# Fitting a minibinder to a strand edge on a Symmachiella helix-turn-helix domain protein

An exposed strand offers a binder backbone hydrogen bonds, but water satisfies those too, so much depends on the side chains around it. On this target, a helix-turn-helix domain protein from Symmachiella, those side chains were a mixture of aromatic rings, small polar groups and acids. The problem was to cover the nonpolar surface without burying polar groups that had no partner. Every structure here was computed, and every binding outcome was inferred from those models rather than measured.

Target sequence: MKTYEFTLFIDGMTESTDEFANAMFEAGCDDGTCGSSCGRVFIAFDREADSFLEAVLSAISDVHRGGYQVWRIDEADQVTQSDIARRLSVSRQMVHQYVSGQRGPGDFPPPMSDTKSGQKLWSWGEVAEWLHVNNFLDEEIVEQSSIINVINSFLSIRREEGLKPQLVKTIRKAVLS

Starting binder, 69 residues: MRITLTPEELAEILGDPDFDSSYIDISEVAKGLREYANSLDIPGYPLIGFDFQTDDGEDWSFHPERKER

The predicted pose of the binder on its target:
Amino acid sequence: MKTYEFTLFIDGMTESTDEFANAMFEAGCDDGTCGSSCGRVFIAFDREADSFLEAVLSAISDVHRGGYQVWRIDEADQVTQSDIARRLSVSRQMVHQYVSGQRGPGDFPPPMSDTKSGQKLWSWGEVAEWLHVNNFLDEEIVEQSSIINVINSFLSIRREEGLKPQLVKTIRKAVLS
Amino acid sequence: MRITLTPEELAEILGDPDFDSSYIDISEVAKGLREYANSLDIPGYPLIGFDFQTDDGEDWSFHPERKER
């Protein structure tokens, strides 16, 4: 058993209230910390489970049992060089060497966002895959990124099915044939 | 009960001299504030709210639940 850290964003709310926090505790999210920022409500979990998939699925189930809807997993996909260094347990200098092409085969993924945001962010999924292909990273980390992407895709589609069921039905037939 | 934190106070609570309030790691902050909330000797408060504002003006709130005693 391992402890998995992840955050779920909650749909339909703009502020974390005592009522919400108490409901989450009663639903089995006693390993979660409720919060909010900029009109988004979240629960940050430290969940013990046998796998990341089990941890996330059980947390989503608990939130739904408490009467709330999960909007998405906070995809830690947008990362800085400092975040990459922390996840890899290496120096920021080493990450910079990968980014600049001074280290590795020289095809490190480009940033996701332009410099207009004032900060360069990478896709962790792309970085993790690059590291894995070059034998620098364990497959488990790549698998976690894939799990998040799949679950968030299903949550997004489920939300659109509630809003525009005929549109989703038409598109699904054409795209997933 | 709510506690308003300065960036300096938050960094001290997290024990992270390299903490950068311009990019909040929700999991890291939630973990540190939960541990801090559980260290407080304040009976009768199962929930403590923590509010802070980043240098770029974003308002953040965390609502850790304290362990049953």

In the starting model, S61 and H63 on the binder's third strand paired with the backbone of target S36 and C34, while binder W60 and F62 lay against target F42. The binder's second helix added contacts through I26, A30, K31 and R34. Each candidate was compared with the template, meaning the best design at that point.

## 1. S27A and D59E

The S27A and D59E variant was predicted to keep its affinity. Binder residue 59, on the third strand, bonded to target S37 through its backbone, which either acid could supply. Binder S27, in the second helix, had only grazed target E5 and T7, and alanine still grazed E5. Binder D20 and Y23 picked up contacts elsewhere without evident benefit, and the starting design remained the template.

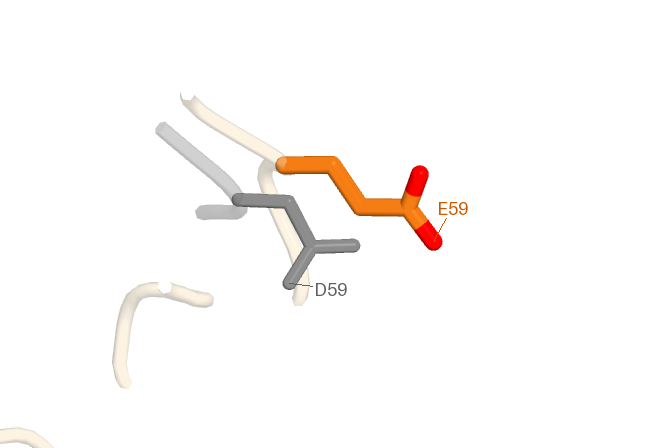
The D59E swap, with the old side chain gray and the new one orange; target residues, blue in close-ups, were too distant to draw here. Here and below, any dashes link polar atoms that lie close in one sampled model; the text counts only contacts that most of the models share.

## 2. E65W and K67R

Together, E65W and K67R strongly favored predicted binding to the target. On the binder's third strand, E65 had rested against target F25. Tryptophan kept that contact, spread over target A21 and N22, and hydrogen-bonded to the backbone of A21. A broad ring plausibly suited this helical patch better than a carboxylate, which is costly to remove from water.

Binder loop residue 67 had no lasting contact as lysine or arginine, so W65 was the likelier cause, although it was not tested alone. Both swaps entered the template.

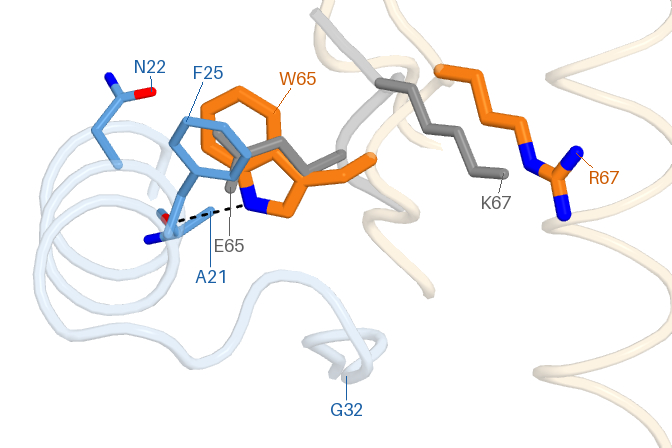
The E65W and K67R swaps, with target A21, N22, F25 and G32.

## 3. F62Y and H63D

What F62Y and H63D did to modelled binding was weaken it. Tyrosine at binder position 62 met target T33 and F42, as phenylalanine had. Aspartate at 63 preserved the strand pairing with target C34 but lost histidine's hydrogen bond to target S16. That loss, a new negative charge near target D18, or a poorly accommodated tyrosine hydroxyl could each have contributed. Neither swap was kept.

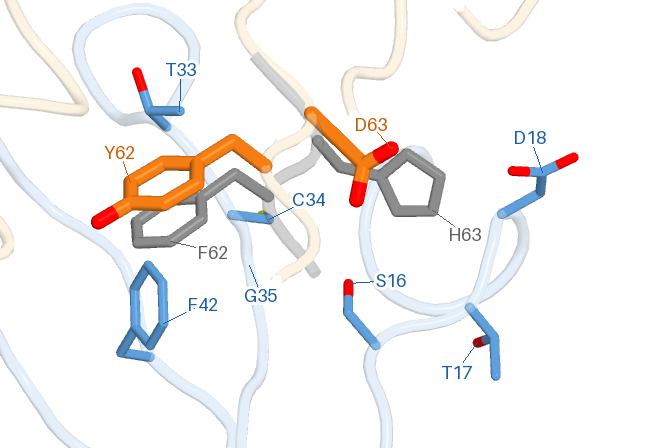
The H63D and F62Y swaps, with target residues including S16, D18, T33, C34 and F42.

## 4. K31R and F62L

With K31R and F62L, the binder's predicted hold on the target loosened greatly. Arginine at binder position 31 maintained the salt bridge to target E5, and leucine at 62 still reached target T33 and F42, but neighboring binder H63 no longer lay against target C34. Leucine may have filled the space less well than a flat ring, though a cost from arginine could not be excluded. The template stood.

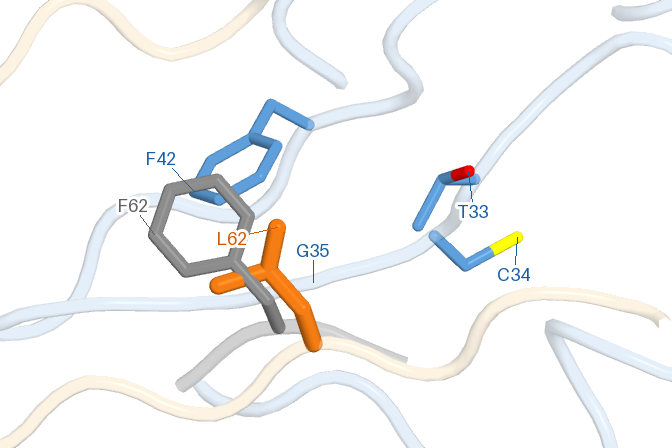
The F62L swap, with target T33, C34, G35 and F42.

## 5. W60Y

The W60Y variant lost predicted affinity. On the binder's third strand, tryptophan had hydrogen-bonded to target S37 and pressed against both S37 and F42. Tyrosine retained only the packing with S37, and binder I26 also lost its contact with target T7. This lone swap suggested that the larger indole spanned a surface that a single ring could not. W60 stayed.

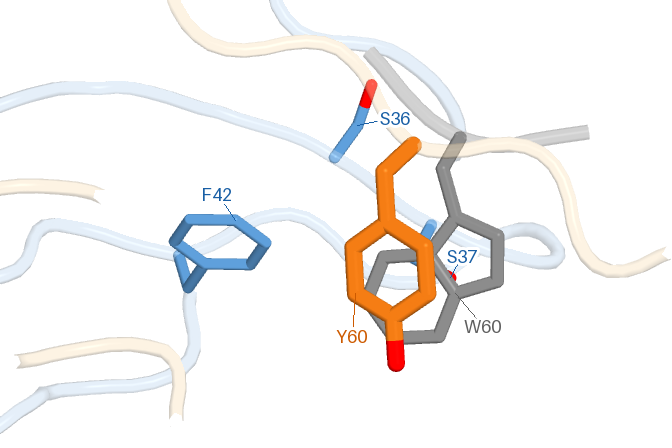
The W60Y swap, with target S36, S37 and F42.

## 6. W60Y and S61V

Within the binder's third strand, W60Y and S61V disfavored computed binding. Tyrosine again gave up target F42 and the hydrogen bond to target S37, and binder I26 again parted from target T7. Valine, generally a good strand former, preserved serine's backbone pairing with target S36. Neither that nor a new contact between binder H63 and target A21 rescued the candidate, which was dropped.

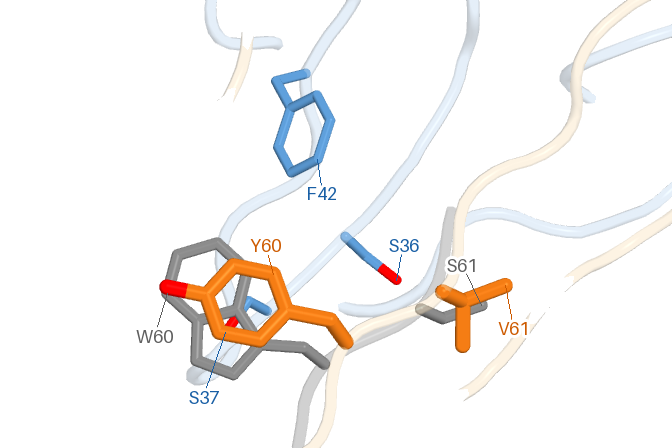
The S61V and W60Y swaps, with target S36, S37 and F42.

## 7. I26V and L47F

The predicted effect of I26V and L47F was to weaken binding. In the binder's second helix, I26 had touched target T7 and F42, whereas the shorter valine reached only F42. On the binder's second strand, phenylalanine at 47 added target N22 to leucine's contact with A21, while binder W65 lost its packing against A21. Thinner helix packing and competition between the two rings were both plausible causes. Neither swap was retained.

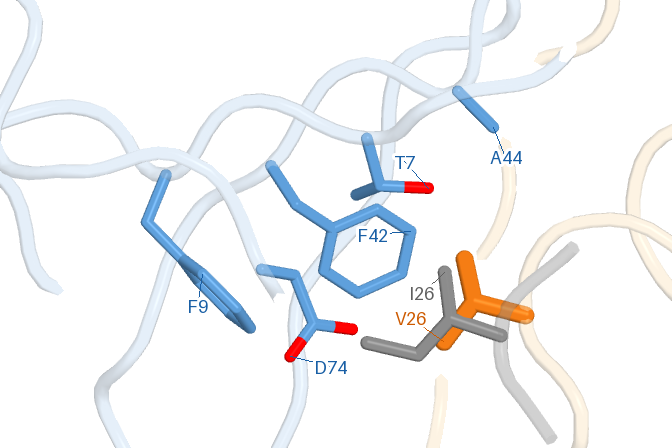
The I26V swap, with target T7, F9, F42, A44 and D74.

## 8. A30L and D59F

With A30L and D59F, the modelled hold loosened sharply. The binder could no longer be placed reliably on the target, so no new contacts could be read. In the template, binder A30 had sat against target T33, and the backbone of binder D59 had bonded to target S37. Leucine may have been too bulky to fit beneath the helix, but its effect could not be separated from that of phenylalanine. Both were discarded.

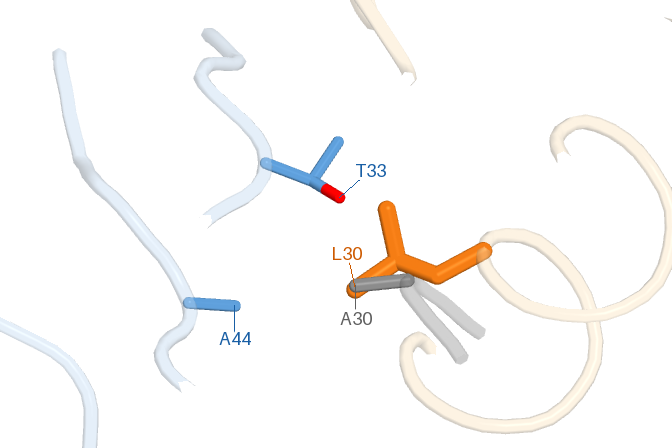
The A30L swap, with target T33 and A44.

## 9. K31L and L47E

The K31L and L47E variant was predicted to lose affinity. Leucine at binder position 31 could not form lysine's salt bridge to target E5 and merely brushed the target acids E5 and D46. Glutamate at binder position 47 abandoned leucine's contact with target A21. Each swap removed a chemically matched pairing, so either might have been responsible, and the template was unchanged.

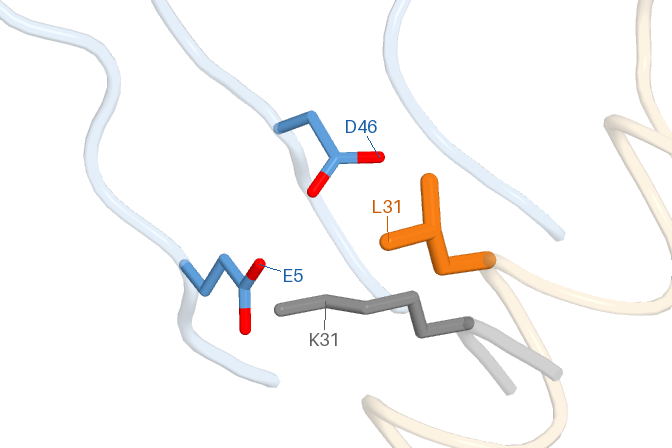
The K31L swap, with target E5 and D46.

## 10. Y23T and E58V

Y23T and E58V had a neutral influence on predicted binding. Binder loop residue Y23 had only skimmed target D83, and threonine found no regular partner. Valine at binder position 58 lay against target C38, as glutamate had.

Elsewhere, binder R69 gained a salt bridge to target D30, and binder W60 lost its hydrogen bond to target S37. These changes may have offset each other, or that bond may have mattered less than tryptophan's packing. The swaps were not adopted.

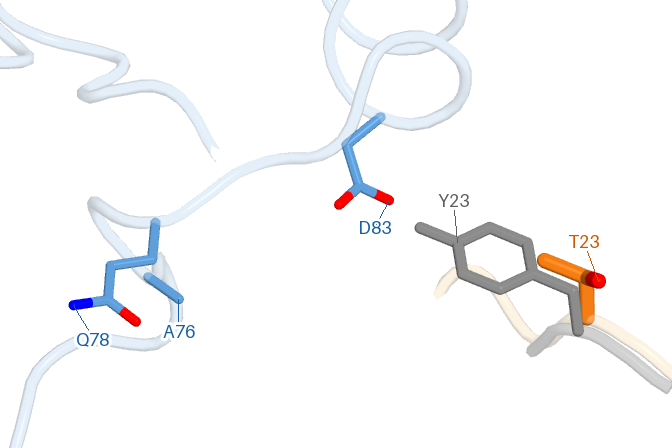
The Y23T swap, with target A76, Q78 and D83.

## 11. D20E and R34D

What D20E and R34D did to predicted binding was weaken it severely. Binder loop residue 20 had no persistent contact in either form. Binder R34 had lightly touched target D31 and T33, and aspartate grazed only T33. Such small contact changes did not explain the loss. Repulsion might have, since the charge reversal put an acid near target D31 and D46, but R34D was not tested alone. The template stood.

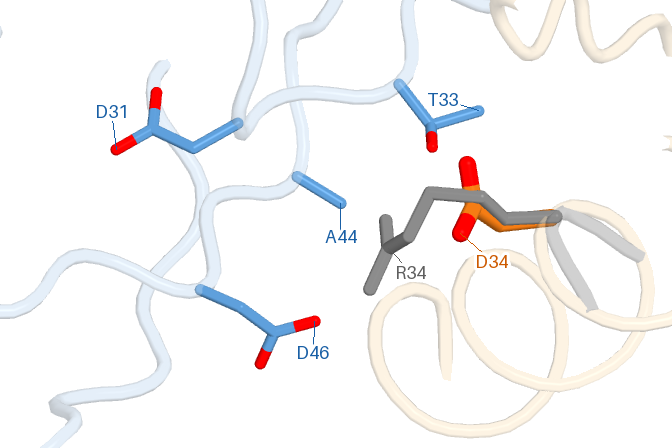
The R34D swap, with target D31, T33, A44 and D46.

## 12. P64A

With P64A, the binder's computed hold on the target tightened. Proline on the third strand had rested on target T33, which alanine hardly reached. Next door, binder H63 shifted its packing from target C34 to target D18 and A21. Removing proline's constraint, with only a small side chain in its place, may have let the strand settle more favorably. A64 joined the template.

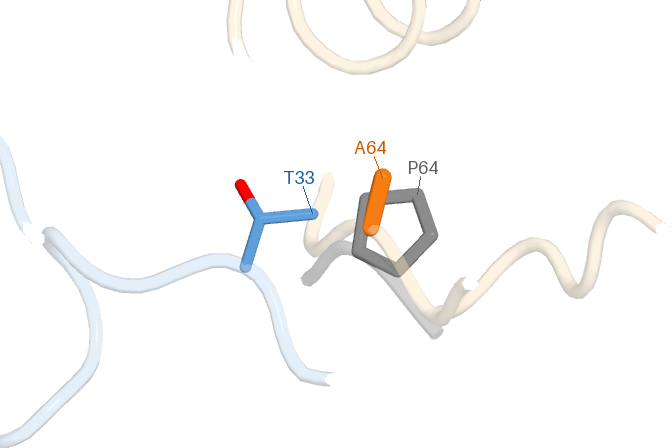
The P64A swap, with target T33.

## 13. Y23R and S27Q

The Y23R and S27Q variant kept about the same predicted affinity. Where binder Y23 had lacked a stable partner, arginine formed a salt bridge to target D83 and a hydrogen bond to the backbone of target Q78. Glutamine at binder position 27 replaced serine's glancing contacts with hydrogen bonds to target T7 and the backbone of target F6. These bonds may only have repaid the cost of desolvating and ordering two flexible side chains. Neither swap was carried forward.

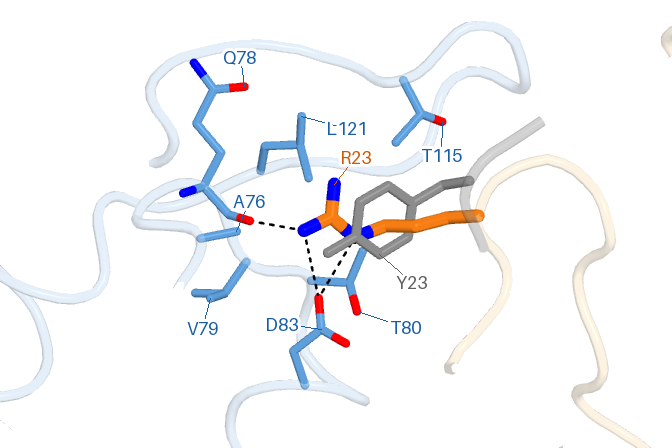
The Y23R swap, with target residues including Q78, D83, T115 and L121.

## 14. P43E and A64V

P43E and A64V neither favored nor disfavored modelled binding. Binder loop residue 43 remained unengaged, and valine at binder position 64 touched target T33 as faintly as alanine had. Binder R34 gained a hydrogen bond to the backbone of target G32. The result fitted the idea that losing proline at 64 mattered more than gaining alanine in particular. The template kept P43 and A64.

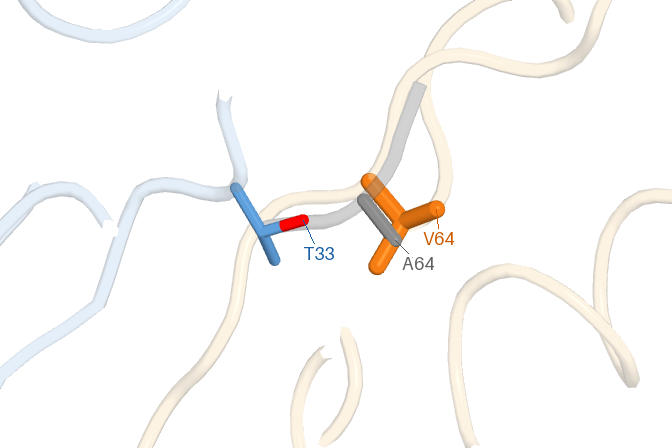
The A64V swap, with target T33.

## 15. E8K and P43E

What E8K and P43E did to predicted binding was leave it much as it was. Neither position 8, in the binder's first helix, nor loop position 43 engaged the target before or after. Charge changes were presumably tolerated there because they lay outside the interface. The template did not change.

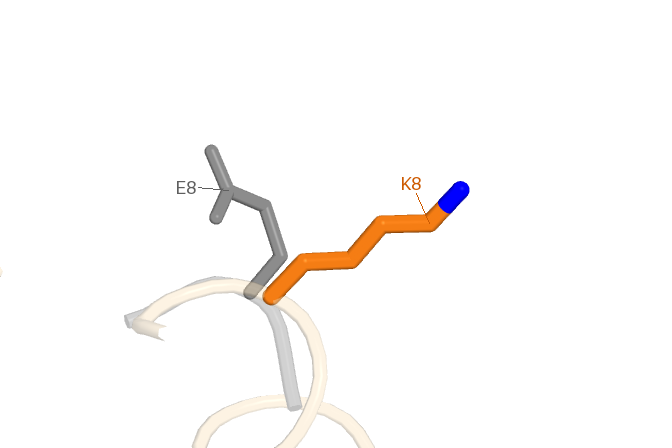
The E8K swap, with no target residue near enough to draw.

## 16. S61T and R69Y

With S61T and R69Y, the binder's expected hold was essentially unchanged. Threonine at binder position 61 preserved the pairing with target S36, which used only backbone atoms. The binder's terminal residue 69 had no settled contact in either form, and binder H63 lost its packing against target D18 at no apparent net cost. Neither swap was kept.

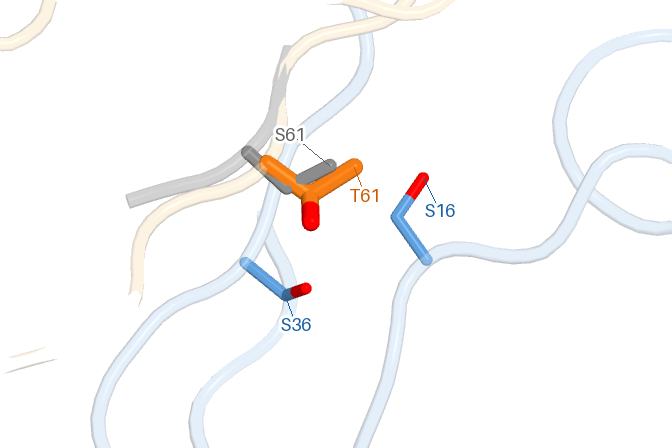
The S61T swap, with target S16 and S36.

## 17. Y23H and G49V

The Y23H and G49V variant gained predicted affinity. Unlike the unengaged tyrosine, binder H23 hydrogen-bonded to target D83 and the backbone of target Q78, while nestling against target Q78, T115 and L121. Nearby, binder D18 gained a salt bridge to target R92 and a backbone hydrogen bond to target Q119, and binder S22 met target K116. Arginine at 23 had found the same polar partners as histidine without a gain, so ring packing and wider loop engagement may have made the difference.

On the binder's second strand, V49 just reached target D18, where glycine had made no contact, while binder L47 and H63 stopped packing against that residue. Valine might also have steadied the strand, so neither swap could take sole credit. Both entered the template.

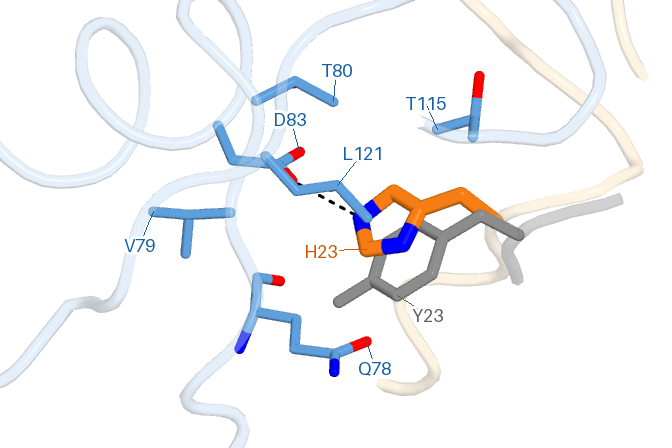
The Y23H swap, with target Q78, V79, T80, D83, T115 and L121.

## The resulting design and the target's preferences

Candidate 17 was the best design overall. It carried Y23H, G49V, P64A, E65W and K67R, had a confidently modelled interface, and was predicted to bind far better than the starting binder.

Final sequence: MRITLTPEELAEILGDPDFDSSHIDISEVAKGLREYANSLDIPGYPLIVFDFQTDDGEDWSFHAWRRER

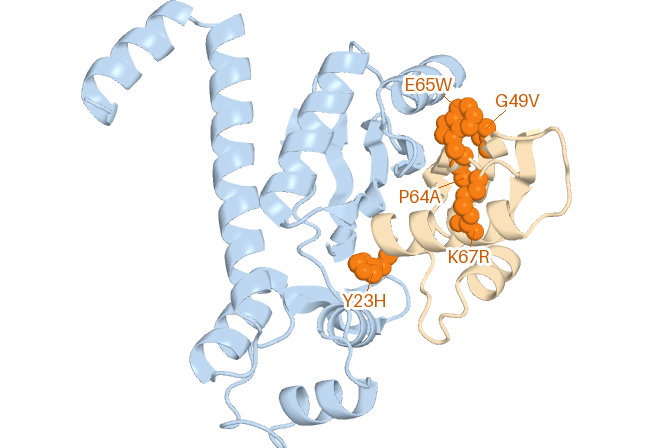
The whole final complex, with the target pale blue, the binder pale orange and the side chains that differ from the start as orange spheres.

The predictions favored a binder strand paired with target C34 and S36 and lined with rings: W60 and F62 against target F42, H63 beside target S16, and W65 over target A21, N22 and F25. Alanine suited binder position 64 better than proline, and valine was tolerated there, as was threonine at 61. Around that strand, they favored binder I26 against the target's sheet, a small A30, positive K31 and R34 near the target's acids, and nonpolar L47. Histidine at binder position 23, introduced with valine at 49, extended the interface toward target Q78, D83 and L121.

The models argued against tyrosine at binder position 60 and, on the evidence of paired swaps only, against replacing F62, shortening I26, enlarging A30, removing the charge at 31, placing a ring at 47, or putting acids at 34, 47 or 63. Extra polar bonds did not reliably improve predicted binding. The favored designs combined them with close packing around an intact strand pairing.